# Nanobody mutations at the interface with ribosome-binding factor A

Target, ribosome-binding factor A from unclassified Acidobacteriota: MRERGHRAERVAELIREELGELLQCEVKDPRVGFATVIAVHVSADMRTARVAVSILGDESQKKQSMEGLASARNYLRHELAQRLGLRHVPAMVFELDRTEESAQRIEELLRQSRNKP

Starting nanobody, numbered sequentially: EVQLLESGGGLVQPGGSLRLSCAASGRTDSLRVMGWFRQAPGKGREFVATILLRSGTTYYGDSVKGRFTISRDNSKNTAYLQMNSLRAEDTAVYYCAAGPKVSPDYDLPEGYDYWGQGTQVTVSS

Computed backbone of the complex, before any changes:
């Protein structure tokens, strides 16, 4: 018998796979096409999915892409419902992932502090 | 509206290998998932492996991890199960399964809409 936490992890993994393909293959707005799904976390009641995305571009482009994703979330949820065998597809909340940018900034600062002529 | 035809079953010695094929025909453009289940006499259907047709992501039953490999050829609408290091307990009828949606219950028969007739695999000395 499957535990509820295990099922939520499976649902998150399936959403990540199918949503990633949706964004790459069926996006109408090219600004949304620059978003990459990094991780998905599904709540224990399976009603909400937090979707972490990485967006290529400057801060203005990131803001526009996040607004586009938020505006498209009902469409994306409907598309997921056609692809996933779920009774209820979780509502999606998109979050900007800045982990790679933060790691790159820290590494650059460390490199600069080590460079003595 | 989708038909599945398994092939490649047979008799093999322990430690041997066998490759199963499952060809899908009909309205195959709607398929999202293909997989394999097996049923030994007097037992229920046991999950073996599944593959997500778009991404190629695979999942395996614990009893076959490391020994079996599922793959697909989308141009032929065919899934394959490479079975290595076969054991007597792998003896079963192997069924191909497929569906238009990917379920978190991909390891249960209820996660699939279409089924083949089965092919016998016998592992015996």
């Amino acid at each position: 018998m499957r535990e509820r936490g295990h099922r939520a992890e499976r649902v998150a993994e399936l959403i990540r796979e199918e949503l990633g393909e949706l964004l790459q293959c069926e996006v109408k707005d090219p600004r949304v096409g620059f978003a990459t799904v990094i991780a998905v976390h599904v709540s224990a009641d399976m009603r909400t999915a937090r979707v972490a995305v990485s967006i290529l571009g400057d801060e203005s482009q990131k803001k526009q892409s996040m607004e586009g994703l938020a505006s498209a979330r009902n469409y994306l949820r409907h598309e997921l419902a056609q692809r996933l065998g779920l009774r209820h597809v979780p509502a999606m909340v998109f979050e900007l992932d800045r982990t790679e940018e933060s790691a790159q900034r820290i590494e650059e600062l460390l490199r600069q502090s080590r460079n003595k002529p | 509206e989708v038909q599945l035809l398994e092939s490649g079953g047979g008799l093999v010695q322990p430690g041997g290998s066998l490759r199963l094929s499952c060809a899908a025909s009909g309205r195959t453009d709607s398929l999202r998932v293909m997989g394999w289940f097996r049923q030994a006499p007097g037992k229920g259907r046991e999950f073996v492996a599944t593959i997500l047709l778009r991404s190629g992501t695979t999942y395996y039953g614990d009893s076959v991890k490391g020994r079996f490999t599922i793959s697909r050829d989308n141009s032929k609408n065919t899934a394959y199960l490479q079975m290595n290091s076969l054991r007597a307990e792998d003896t079963a009828v192997y069924y191909c399964a497929a569906g238009p949606k990917v379920s978190p219950d991909y390891d249960l028969p209820e996660g699939y809409d279409y089924w083949g007739q089965g092919t016998q695999v016998t592992v015996s000395s």

All structures and binding effects described here are computed, and none is measured.

## CDR3 and the edge of CDR2

The predicted binding call for Lys101→Leu/Pro104→His is a large loss. In the starting design, which is the first template, binder Lys101 hydrogen-bonds to the backbone of target Ala81, and Pro104 rests against target Arg7, Val11, Leu14 and Leu86. The candidate cannot be placed reliably on the target, and either mutation could be responsible.

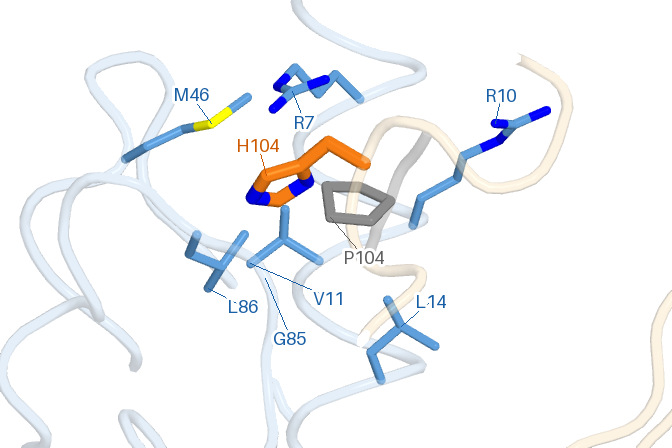
Pro104→His is overlaid on the template's pose, with the old side chain gray, the new one orange and target residues, including Val11, Leu14 and Leu86, blue. Each close-up shows one of several predicted models, with close polar atoms joined by dashes; the discussion ignores those that don't recur across predictions.

The Ser55→Asn/Asp107→Ser candidate shows sharply reduced predicted binding. Binder Ser55 only grazes target Glu17, whereas Asp107 forms salt bridges with target Arg2 and Arg10. Losing that charge is a plausible cause, though no dependable complex emerges to confirm it.

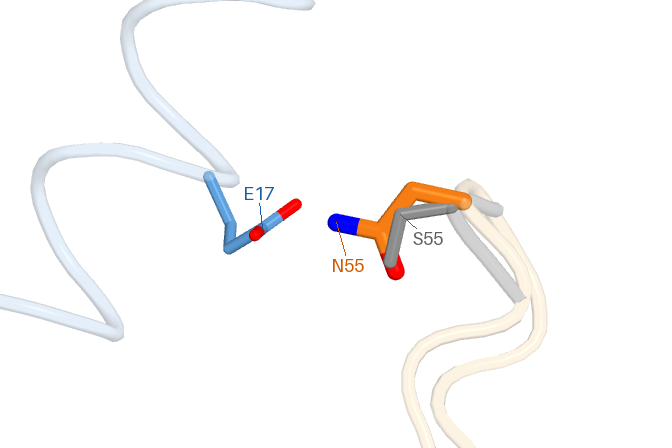
Ser55→Asn is overlaid on the template's pose beside target Glu17.

After Leu108→Asp, the modelled affinity is lower. Binder Leu108 brushes target Arg2, and aspartate finds no lasting partner despite its complementary charge. The cost may be indirect: binder Tyr59 loses its hold on target Glu13, and binder Asp107 its salt bridge to target Arg10.

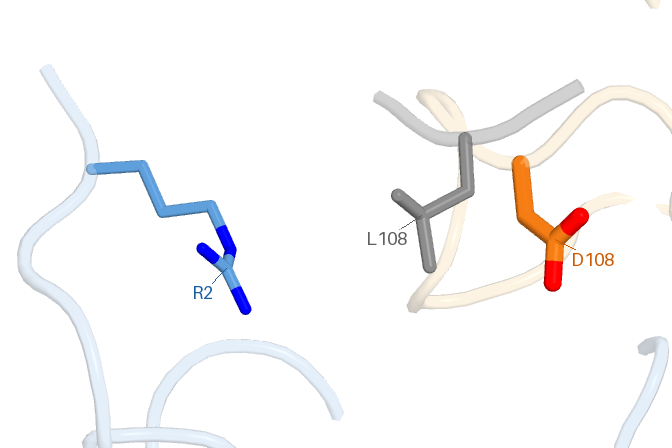
Leu108→Asp is shown with target Arg2.

## The target's glutamates and its Ala81–Gly85 stretch

The model suggests that Thr57→Arg leaves affinity higher than before. In CDR2, threonine's hydrogen bond to target Glu17 gives way to a salt bridge with target Glu13, while packing against Glu17 persists. A long, positive side chain appears to suit this acidic helix face, even though binder Asp105 and Asp107 lose their bridges to target Arg2. This candidate becomes the template.

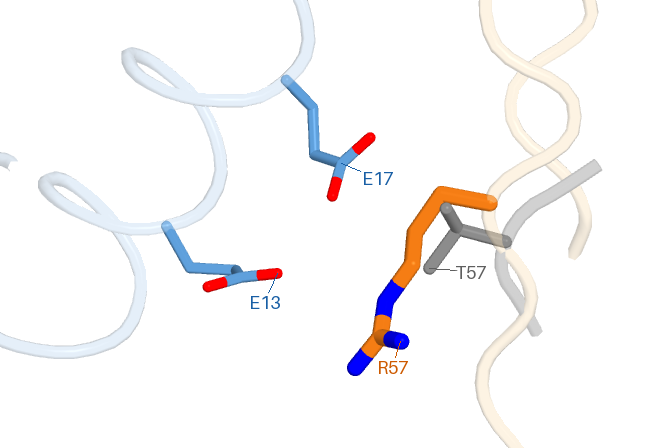
Thr57→Arg is shown with target Glu13 and Glu17.

Lys101→Glu/Ser103→Arg is predicted to render the binder far less potent than the template. Binder Lys101 lies along target Gln82 to Gly85, and Ser103 lightly touches target Leu14 and Gly85. The new arrangement is uncertain, but glutamate may be repelled by carbonyls at the target helix's end, and arginine may be too bulky.

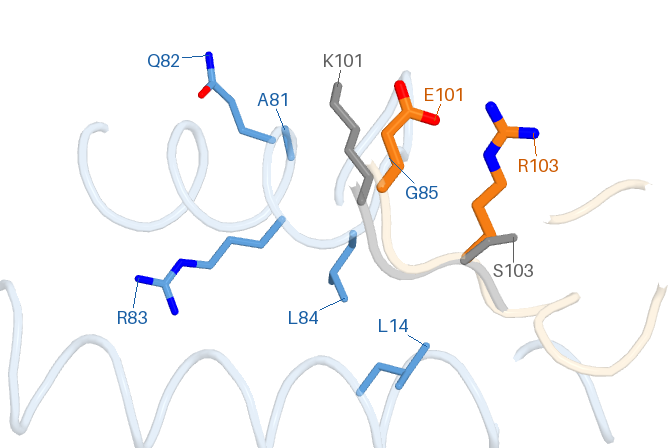
Lys101→Glu/Ser103→Arg is shown with target Leu14 and Ala81 to Gly85.

Arg32→Asn/Leu52→Pro moves predicted binding up. In CDR1, Asn32 removes a positive charge close to target Arg83, probably easing repulsion. In CDR2, Leu52's packing against target Glu17 is replaced by Pro52's faint contact with target Glu18. Binder Arg54 shifts its packing from target Glu21 to Arg83, and binder Ser55 its hydrogen bond from target Glu17 to Glu18. Neither mutation can be credited alone, and both enter the template.

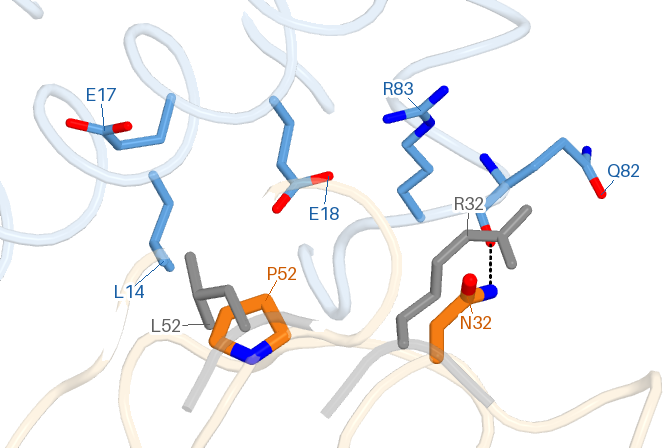
Arg32→Asn/Leu52→Pro is shown with target Glu17, Glu18, Gln82 and Arg83.

The computed binding call for Pro100→Thr/Val102→Ile is a gain. Binder residue 100 stays marginal, near target Gln82. Ile102 keeps valine's backbone hydrogen bonds to target Arg83 and Gly85 and extends its packing beyond target Leu14 to Glu18 and Leu84, while binder Pro104 loses contact with Leu14. Fuller packing by isoleucine is a likely explanation, although it is not tested alone. Both mutations are carried forward.

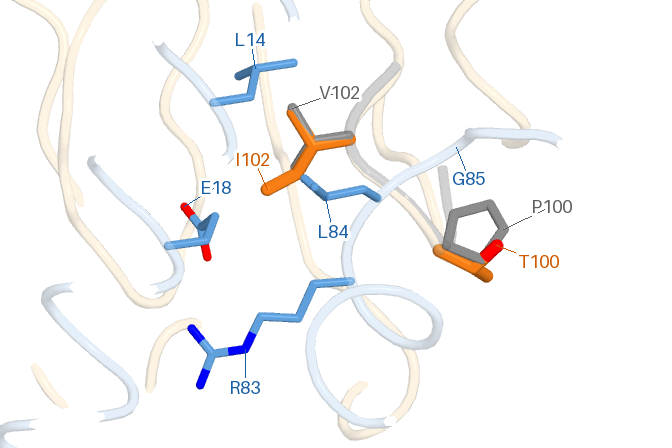
Pro100→Thr/Val102→Ile is shown with target Leu14, Glu18 and Leu84.

## Ser55, CDR1 and the centre of CDR3

The Ser55→Arg/Pro104→Tyr candidate shows greatly reduced binding in the model. Binder Ser55 fits against target Glu17 and hydrogen-bonds to Glu18, while Pro104 nestles among target Arg7, Val11 and Leu86. Both replacements are much larger and may not fit, but the candidate has no trustworthy placement to inspect.

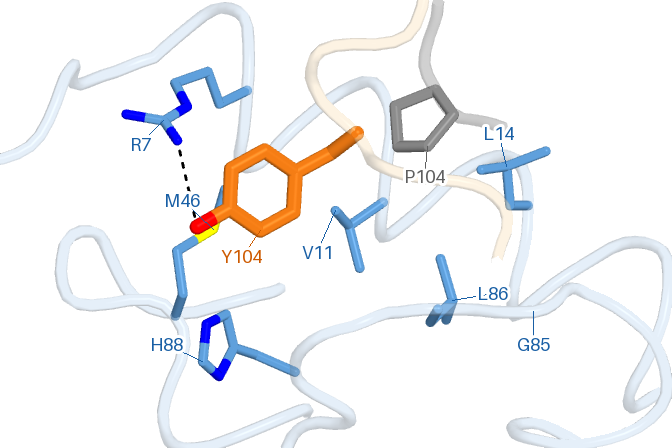
Pro104→Tyr is shown with target Arg7, Val11, Leu14 and Leu86.

After Ser55→Thr/Tyr106→Gly, the expected affinity is far lower. Binder Thr55 keeps neither of serine's contacts, and Gly106 has no ring to lay against target Arg10. The nanobody shifts position, separating its Arg57 from target Glu13 and its Tyr59 from target Glu13 and Leu14. One or both original residues may help set its orientation.

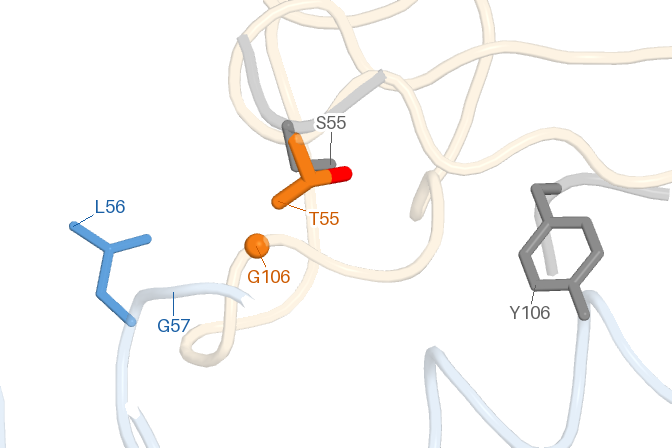
Ser55→Thr/Tyr106→Gly is shown with target Leu56 and Gly57, with the template overlaid on the new pose.

The model suggests that Asn32→Asp/Lys101→Asp leaves affinity much lower than before. Binder Asn32 packs against target Arg83, so an acid there might seem attractive. However, Asp101 lacks the reach and the hydrogen-bond donor that lysine offers target Ala81. No credible complex is found, leaving each mutation's share unknown.

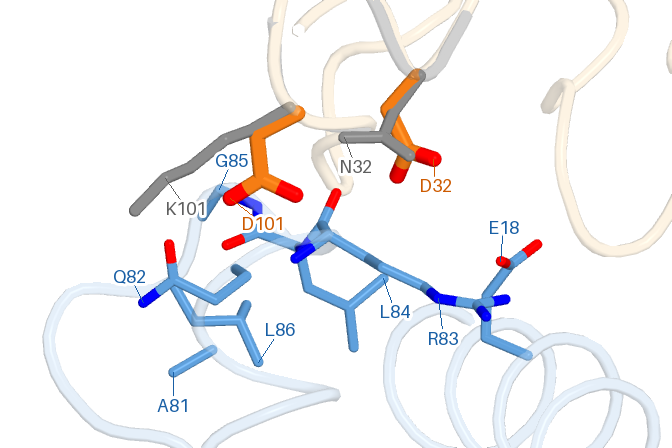
Asn32→Asp/Lys101→Asp is overlaid on the template's pose near target Ala81 to Leu86.

Ser103→Tyr/Asp107→Gln is expected to make the binder far less potent. Tyrosine adds bulk where serine skims target Leu14 and Gly85, and neutral glutamine cannot reproduce the salt bridges to target Arg2 and Arg10. Either could matter, since the bound geometry is unresolved.

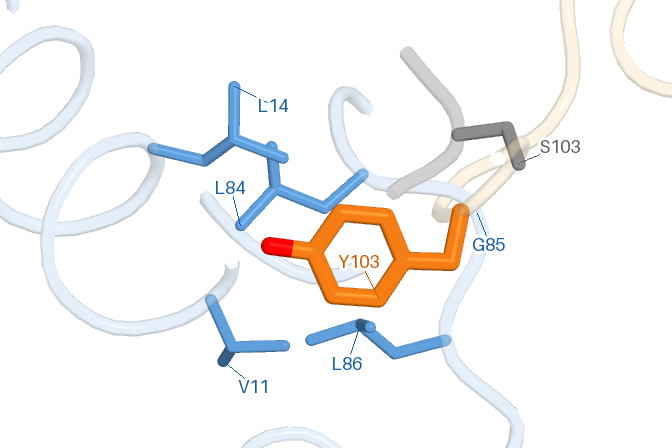
Ser103→Tyr is overlaid on the template's pose near target Val11, Leu14 and Gly85.

## CDR2 near target Glu18 and CDR3 near target Arg10

Pro52→Asn sends predicted binding far below the template's. Binder Asn52 gains a hydrogen bond to target Glu18, but binder Ser55 loses its contacts with Glu17 and Glu18, and binder Arg57 its bridge to target Glu13. New contacts from binder Tyr59 to target Glu17 and binder Pro104 to target Leu14 do not compensate. Asparagine may compete with Ser55 or alter the loop's shape.

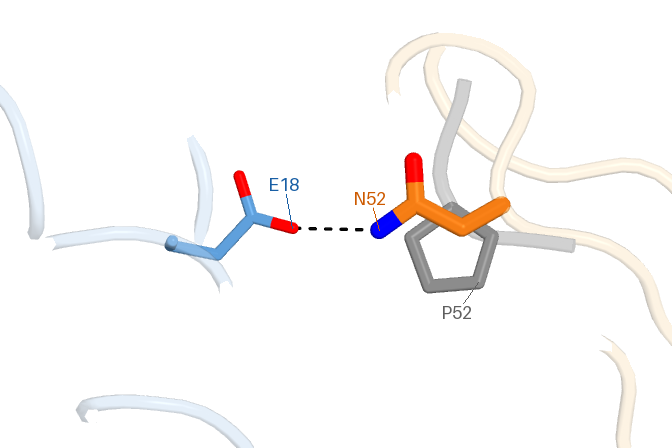
Pro52→Asn is shown with target Glu18.

For Ser55→Pro/Tyr106→Arg, the predicted call is a heavy loss. Proline removes the hydroxyl available to target Glu18, and arginine brings a like charge to where tyrosine meets target Arg10. Both explanations are tentative because the candidate settles into no clear position.

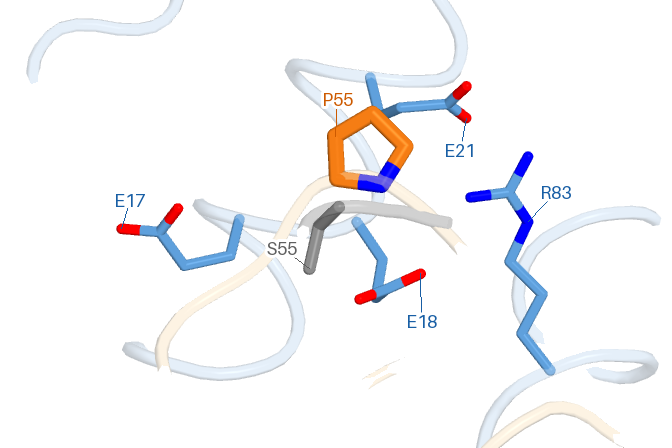
Ser55→Pro is overlaid on the template's pose near target Glu17, Glu18 and Glu21.

The Thr100→Ile/Pro104→Val candidate shows essentially unchanged predicted binding. Binder residue 100 still hardly reaches target Gln82. Val104 keeps the backbone hydrogen bond to target Arg10 and the packing against Arg7, trading target Val11 and Leu86 for packing against Arg10. A compact, nonpolar replacement seems tolerated, but the template stays as it is.

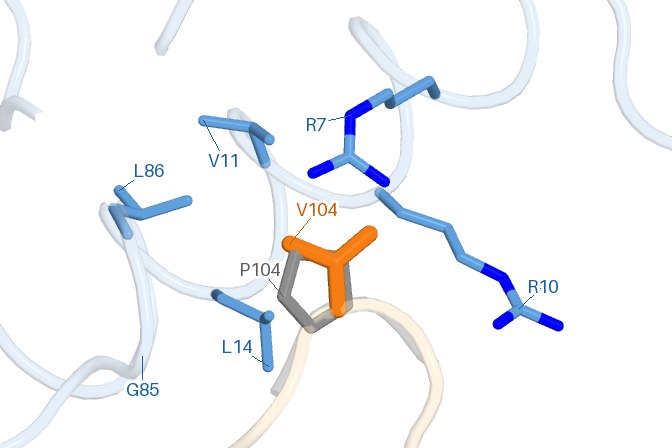
Pro104→Val is shown with target Arg7, Arg10, Val11 and Leu86.

After Ser55→Leu/Pro104→Glu, the computed affinity is much lower. Binder Glu104 gains a salt bridge to target Arg87 but leaves target Arg7, and Leu55 loses serine's bond to target Glu18. Binder Arg54, Arg57 and Tyr59 also stop packing against target Arg83, Glu17 and Glu13, respectively. The loosening of CDR2 may outweigh the new charge pair.

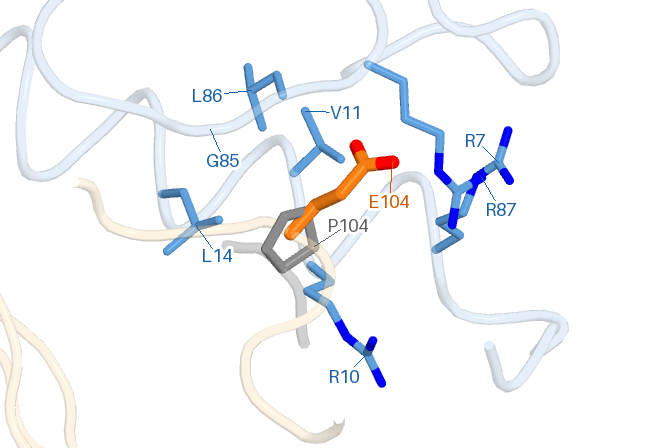
Pro104→Glu is shown with target Arg10, Val11, Leu86 and Arg87.

## The whole interface

The best design carries Arg32→Asn/Leu52→Pro/Thr57→Arg/Pro100→Thr/Val102→Ile and is predicted to bind far better than the starting nanobody.

Final sequence: EVQLLESGGGLVQPGGSLRLSCAASGRTDSLNVMGWFRQAPGKGREFVATIPLRSGRTYYGDSVKGRFTISRDNSKNTAYLQMNSLRAEDTAVYYCAAGTKISPDYDLPEGYDYWGQGTQVTVSS

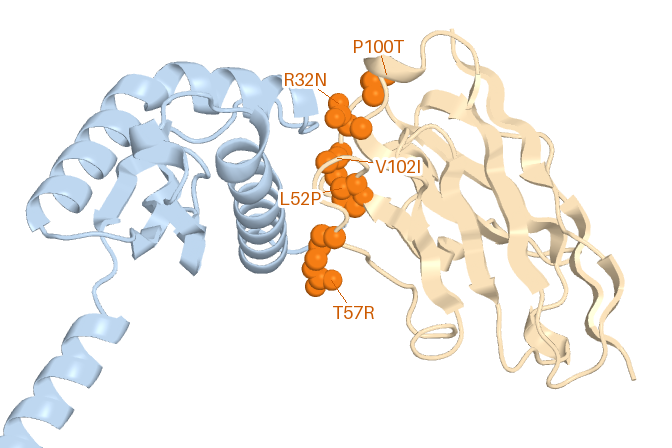
The final complex is shown with the target pale blue, the binder pale orange and the mutated side chains as orange spheres.

The predictions favor a binder that matches the changing charge along the target's Arg7–Glu21 helix. Binder Asp105 and Asp107 meet the target's basic patch of Arg2, Arg7 and Arg10. Binder Arg57, the only gain isolated by a single mutation, meets target Glu13 and Glu17. Nearby, the favored CDR2 has proline rather than asparagine at 52, a small hydrogen-bonding serine at 55, and Tyr59 against target Glu13 and Leu14. Neutral Asn32 appears to suit target Arg83.

In CDR3, the predictions favor lysine at 101, a branched hydrophobic residue at 102 with its backbone paired to the target, a compact nonpolar residue at 104 and tyrosine at 106. Position 100 seems permissive.

Candidates with acids at binder positions 101 or 108, bulky residues at 103 or 104, no charge at 107, or a replacement for Ser55 all fare worse, although most of that evidence comes from paired mutations. An added hydrogen bond or salt bridge brings no predicted benefit when the existing CDR2 contacts come apart.